Biochemist: This site mixes charged side chains, which are costly to strip of water, with aromatic and aliphatic ones that favor burial, and a binder has to accommodate both. The target is the C-terminal part of a transcriptional regulatory protein from Bacillota, and the binder is a nanobody, numbered sequentially along its chain.

Target sequence: MKSNLGIKIDYDSHSVYIDGISIDLTPKEFELLYYFVENEGKILSREQILNRVWGYEYLGSPRTVDTHIYRLRIKLGNKADYINAVWGLGYKFEIKK

Starting nanobody: QVQLQESGGGLVQPGGSLRLSCAASGSVSSGDFMGWYRQAPGKQREPVAISFSESDTDYAEPVKGRFTISRDNAQNKVYLQMNSLKPEDTAVYYCWLYIYATGSNSWGQGTQVTVSS

Computed backbone of the complex, before any changes:
Amino acid sequence: MKSNLGIKIDYDSHSVYIDGISIDLTPKEFELLYYFVENEGKILSREQILNRVWGYEYLGSPRTVDTHIYRLRIKLGNKADYINAVWGLGYKFEIKK
Amino acid sequence: QVQLQESGGGLVQPGGSLRLSCAASGSVSSGDFMGWYRQAPGKQREPVAISFSESDTDYAEPVKGRFTISRDNAQNKVYLQMNSLKPEDTAVYYCWLYIYATGSNSWGQGTQVTVSS
Repeated sequence: MKSNLGIKIDYDSHSVYIDGISIDLTPKEFELLYYFVENEGKILSREQILNRVWGYEYLGSPRTVDTHIYRLRIKLGNKADYINAVWGLGYKFEIKK
Repeated sequence: QVQLQESGGGLVQPGGSLRLSCAASGSVSSGDFMGWYRQAPGKQREPVAISFSESDTDYAEPVKGRFTISRDNAQNKVYLQMNSLKPEDTAVYYCWLYIYATGSNSWGQGTQVTVSS
């Protein structure tokens, strides 16, 4: 079980809690959040995210990364500001003070 | 900088319809997200309908089946057709643009929608 200041992720059960309240993520949203939390503070490029979450053989639009991140951010509610675009580089997960 | 201008708000009876329009000035990519948020008195601003692309849209649960978002990428406009309006839909409605390359949000000034007999 991974915990990160108000976000609790249980990879084995695919359960996510925001401030103790369970939220429903699709499988892609869950993998996306897990990848970000695993790499807190690091800038992850759209290519890195696409390859890790969708696989390097994915043939669809790379915009699926941006769409899923925004859907994930909506579900994160008051933790949405932990995931931000970094101009020209990708996205970063970082706890905001 | 992109600027957003809403129109189409007003007073309508329960069960009525309104169509909101929003025009974006400046550079908007067809892949940028456009949509509508709303804020009722004493509540937080909440998403209503989001167009990620012409074919990829999300709706907030209370408006599903009643509201329809549509998009004109050639003119950088987004519309919200609101049918079967309820008093609970009363809010200031904001046009919203998200530029995915920069992570920037742009907001319109808002248009009041009031559903009241």

Structural biologist: Every structure and every effect on binding here is computed, not measured. The starting nanobody is our current lead, and the model cannot place it reliably on the target, so its contacts are unknown.

Biochemist: What happens with F52L in the nanobody's CDR2 and Y98W in its CDR3?

Structural biologist: The variant is predicted to bind worse, and its placement stays uncertain. One substitution removes a ring and the other enlarges one, but their effects cannot be separated.

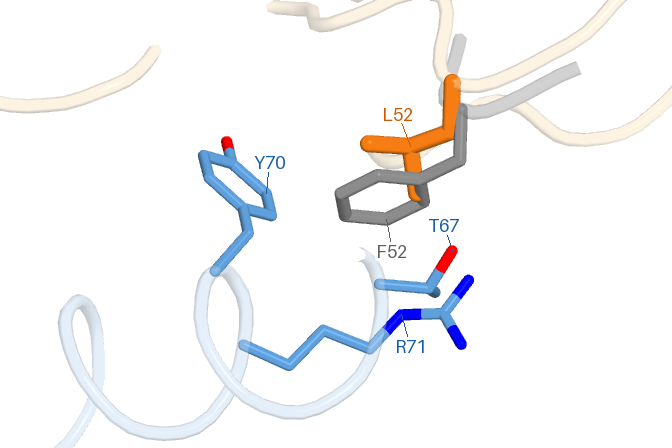
F52L is shown near target T67, Y70 and R71, with the old side chain gray, the new one orange and target residues blue. Only one of the repeated predictions is pictured each time, with dashes for its possible hydrogen bonds; the text follows the consensus of the predictions, so the two can differ.

Biochemist: How about F33S alone, in CDR1?

Structural biologist: The modelled interface deteriorates. There is no dependable pose to explain why, though serine plausibly offers too little surface to replace a phenyl ring.

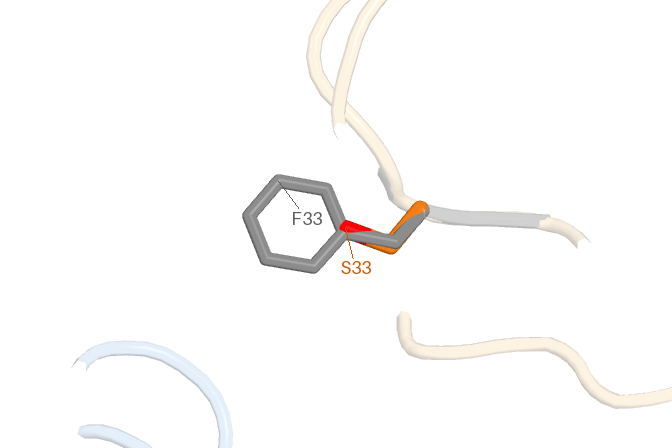
F33S is shown with the old binder laid onto the new pose and no target residue close enough to draw.

Biochemist: And G31L in CDR1 with N105D in CDR3?

Structural biologist: Predicted binding is about the same. Added bulk and a negative charge leave the docking unresolved, and the starting sequence remains the current lead.

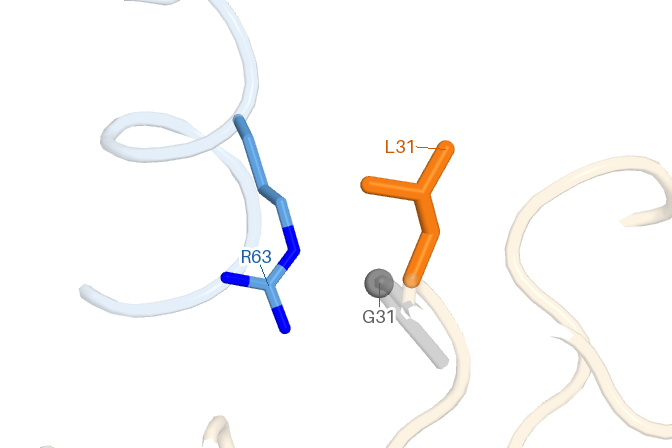
G31L is shown beside target R63.

Biochemist: What if two CDR2 aspartates change, through D56V and D58T?

Structural biologist: That variant is less likely to bind, by the model. Both carboxylates give way to short, branched side chains, and without a trustworthy pose I cannot say which change matters.

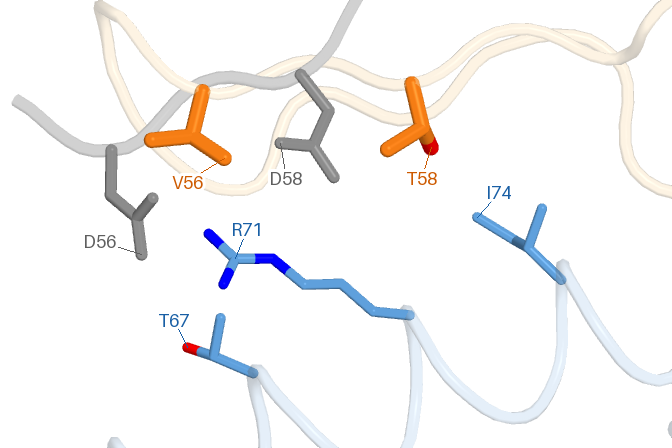
D56V and D58T are shown with target T67, R71 and I74.

Biochemist: What do Y100F and N105H do in CDR3?

Structural biologist: Binding is predicted to be worse. A hydroxyl goes and an imidazole arrives, but the complex remains too uncertain to reveal a cause.

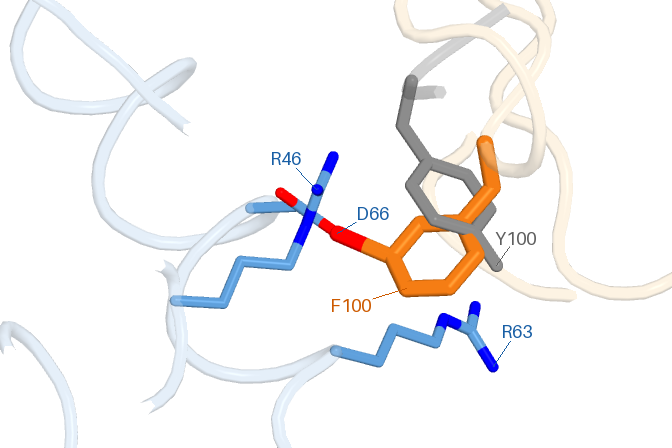
Y100F is shown with target R46, R63 and D66.

Biochemist: Does G31N make a difference by itself?

Structural biologist: The prediction is essentially unchanged. A polar amide in place of the nanobody's glycine does not settle the pose.

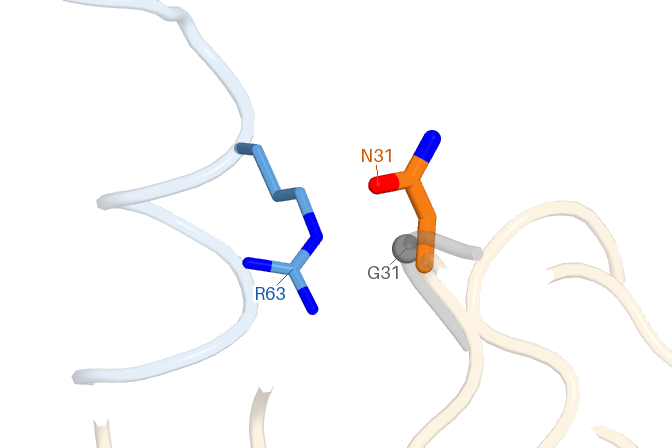
G31N is shown next to target R63.

Biochemist: What about F33K?

Structural biologist: The model expects worse binding, again with no reliable placement. Both serine and lysine fall short of phenylalanine, which suggests that this CDR1 position prefers a large nonpolar group.

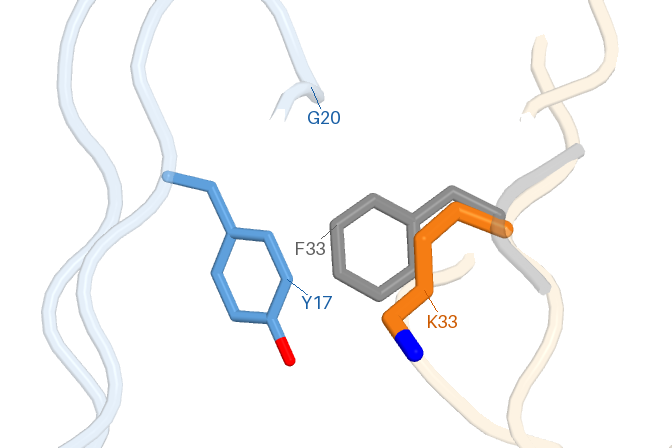
F33K is shown near target Y17 and G20, with the old binder laid onto the new pose.

Biochemist: How does CDR3 take T102R with N105F?

Structural biologist: The modelled interface deteriorates. Both side chains grow and one gains a charge, but there are no credible contacts to interpret.

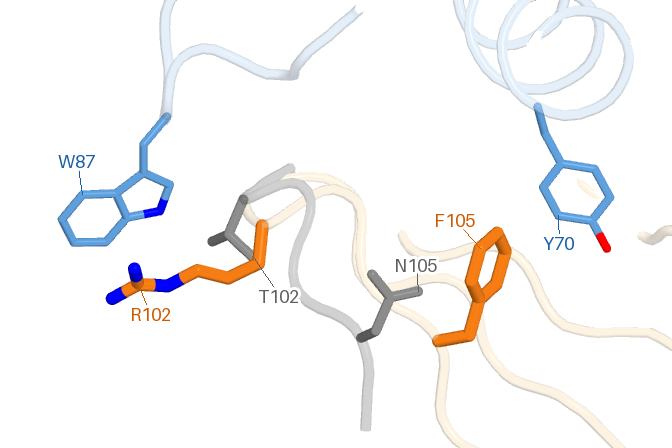
T102R and N105F are shown with target Y70 and W87.

Biochemist: And D58M alone, in CDR2?

Structural biologist: The aspartate has no known contacts, and replacing it makes the nanobody far more likely to bind, by the model. A confident pose appears, with M58 lying against R71, I74 and K75 on a target helix. Arginine and lysine might seem to invite an acid, but their charges sit at the ends of hydrocarbon stems. Flexible methionine probably covers those stems and the isoleucine, a reach that the shorter threonine tried earlier may lack. This variant becomes the current lead.

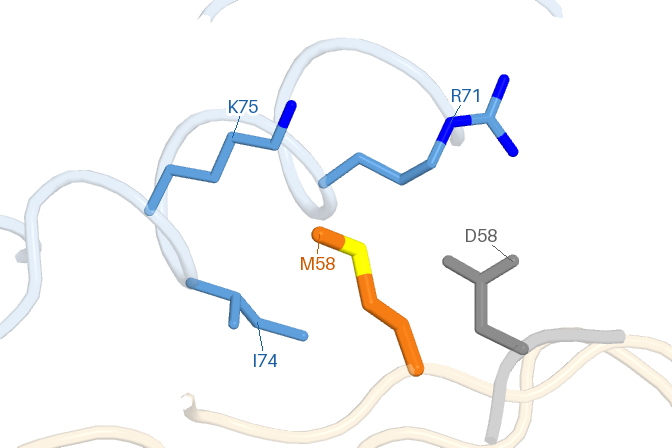
D58M is shown with target R71, I74 and K75.

Biochemist: On that background, what does Y98V do?

Structural biologist: The nanobody's Y98 hydrogen-bonds to target D66 and Y91 and rests against D66 and Y70. With valine, predicted binding is far worse and the pose becomes unreliable. Tyrosine likely fits because it combines a flat packing surface with a hydroxyl at the right distance. Valine has neither, and the earlier tryptophan also lacks the hydroxyl.

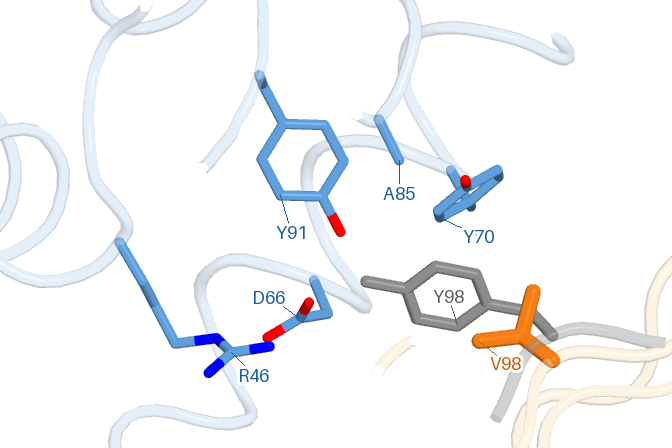
Y98V is shown with target D66, Y70 and Y91, the variant laid onto the earlier design's pose.

Biochemist: What about G103I with N105D, both in CDR3?

Structural biologist: G103 only grazes target A85, while N105 brushes Y70 and A85. The modelled interface improves greatly. I103 nestles against target R46, G88, G90 and Y91, and its backbone hydrogen-bonds to that of G88. D105 merely skims Y70, and the nanobody's Y100 loses a hydrogen bond to the target's R63 backbone. The contacts suggest that isoleucine fills space left empty by glycine, although the paired change cannot establish its share. Both substitutions join D58M in the current lead.

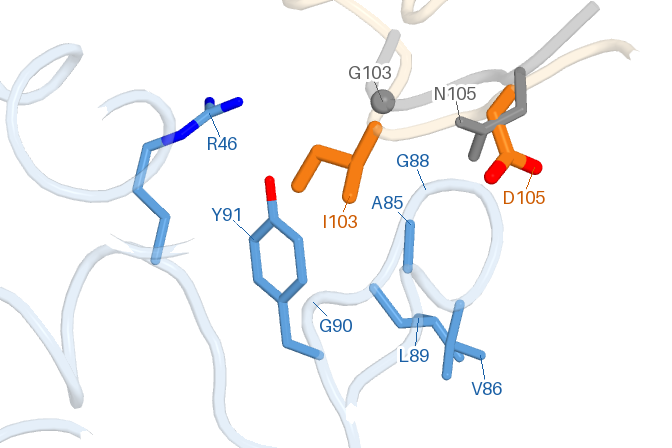
The G103I and N105D variant is shown with target residues including R46, G88, G90 and Y91.

Biochemist: What does G31S do now?

Structural biologist: G31 uses its backbone to hydrogen-bond to target R63. With serine, the modelled interface is about as good as before. That bond persists, presumably because it needs no side chain, and the nanobody's Y100 regains its bond to the R63 backbone. The current lead stays.

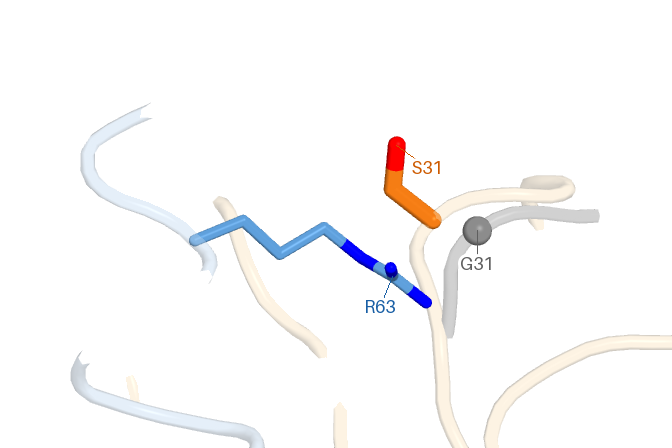
G31S is shown beside target R63.

Biochemist: And I103D?

Structural biologist: I103 has the packing against target R46, G88, G90 and Y91, plus the backbone bond to G88. Aspartate makes the nanobody far less likely to bind, by the model, and no dependable pose remains. Even with R46 nearby, a carboxylate probably pays too much to shed water here while offering little nonpolar surface.

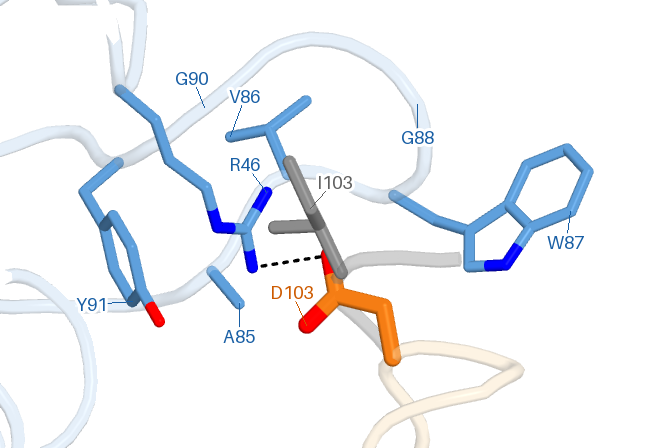
I103D is shown with target residues including R46, G88, G90 and Y91.

Biochemist: What about its neighbor in CDR3, with S104F?

Structural biologist: S104 sits against W87 in a target loop. Predicted binding hardly moves. Phenylalanine touches the same tryptophan, and the bond from binder Y100 to the target's R63 backbone returns. The larger side chain finds no additional partner, which may be why it offers no advantage.

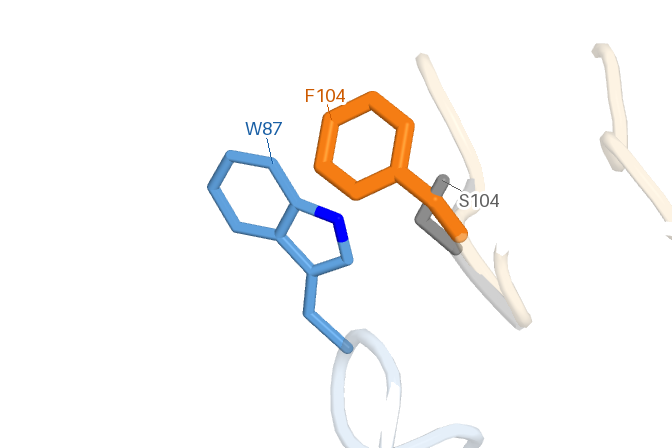
S104F is shown with target W87.

Biochemist: Suppose G31S comes with M34W, also in CDR1?

Structural biologist: G31 has its backbone bond to target R63, and M34 makes no lasting contact with the target. The variant is about as likely to bind as the current lead, by the model. S31 keeps the bond, the nanobody's Y100 again reaches the R63 backbone, and W34 stays out of the interface, so its bulk apparently adds nothing.

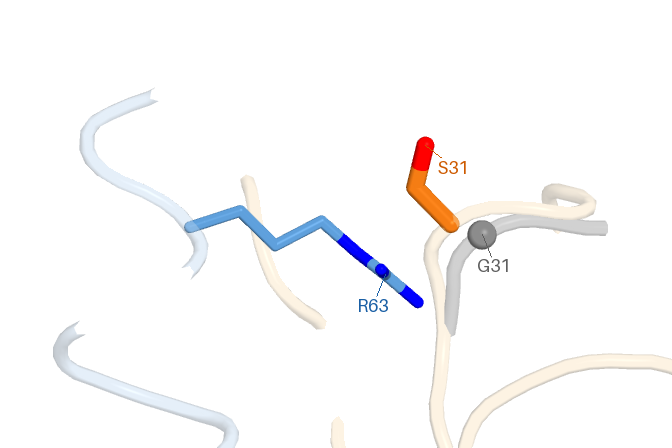
G31S, from the variant that also carries M34W, is shown near target R63.

Biochemist: How about F33M in CDR1 with W96R in CDR3?

Structural biologist: F33 lies across target R63, D66, T67 and Y70, and W96 also leans on Y70. The modelled interface deteriorates sharply, and the nanobody can no longer be placed with confidence. Losing both rings probably strips packing from Y70, and the arginine could be repelled by nearby target R73. Neither substitution can be blamed alone.

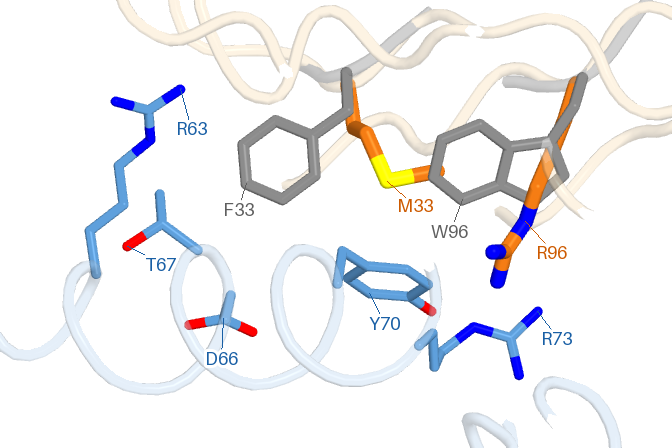
F33M and W96R are shown with target R63, D66, T67, Y70 and R73, the variant laid onto the earlier design's pose.

Biochemist: And F33A with Y100L?

Structural biologist: F33 covers that same helical patch. Y100, in CDR3, contacts target R46, R63 and D66 and hydrogen-bonds through its backbone to R46. The pair is predicted to bind far worse, with no reliable pose. Smaller aliphatic groups likely leave gaps where the rings lie. That fits the earlier results at position 33, but the effect of Y100L is not isolated.

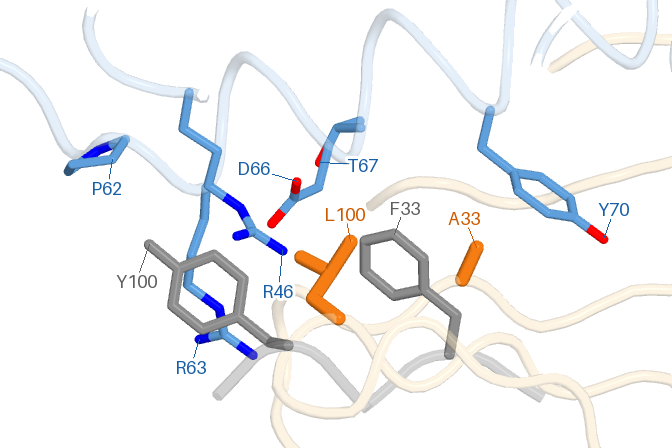
F33A and Y100L are shown with target R46, R63, D66, T67 and Y70.

Biochemist: What comes of G31D with D105S?

Structural biologist: G31 offers its backbone bond to target R63, and D105 only skims Y70. The model sees no appreciable change in binding. D31 keeps the bond and adds packing and a salt bridge with R63, while S105 remains peripheral. The nanobody's Y100 recovers its bond to the R63 backbone, and its P47 loses contact with target G77. The salt bridge may gain little because water competes for both charges, or the changes may offset each other. The current lead stays.

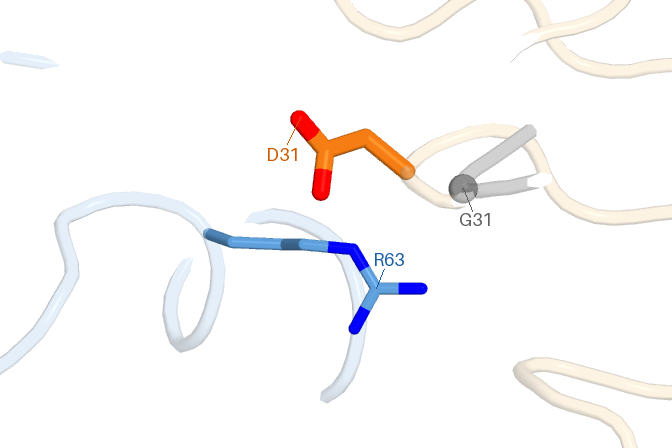
G31D is shown with target R63.

Biochemist: Which design is best overall?

Structural biologist: The one carrying D58M, G103I and N105D. It is predicted to bind far better than the start, with a confidently modelled interface.

Its sequence: QVQLQESGGGLVQPGGSLRLSCAASGSVSSGDFMGWYRQAPGKQREPVAISFSESDTMYAEPVKGRFTISRDNAQNKVYLQMNSLKPEDTAVYYCWLYIYATISDSWGQGTQVTVSS

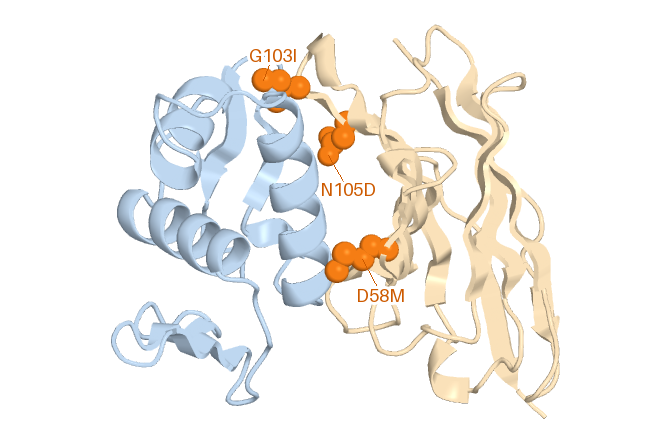
The whole final complex is shown with the target pale blue, the binder pale orange and the side chains that differ from the start as orange spheres.

Biochemist: So what does this target want from a binder?

Structural biologist: The predictions favor nonpolar packing even beside its positive charges. On the binder, that means a long, flexible side chain such as M58 against target R71, I74 and K75, and a branched hydrophobic one such as I103 by target R46 and Y91, with backbone bonds from binder 102 and 103 to target G88.

They also favor an aromatic center: binder F33 over the helix around target Y70, and binder Y98 with its hydroxyl reaching target D66 and Y91. Binder F52, W96 and Y100 add packing, though they change only in paired variants. Binder D56 and framework R45 form salt bridges with target R71 and D81 respectively, and framework Y37 hydrogen-bonds to target R73, but their individual worth is untested.

The model argues against aspartate at binder 58 or 103 and against giving up the rings at 33 and 98. Changes at binder 31, 34 and 104 bring no predicted gain, and 105 looks peripheral. A nearby arginine alone is a poor reason to add an acid.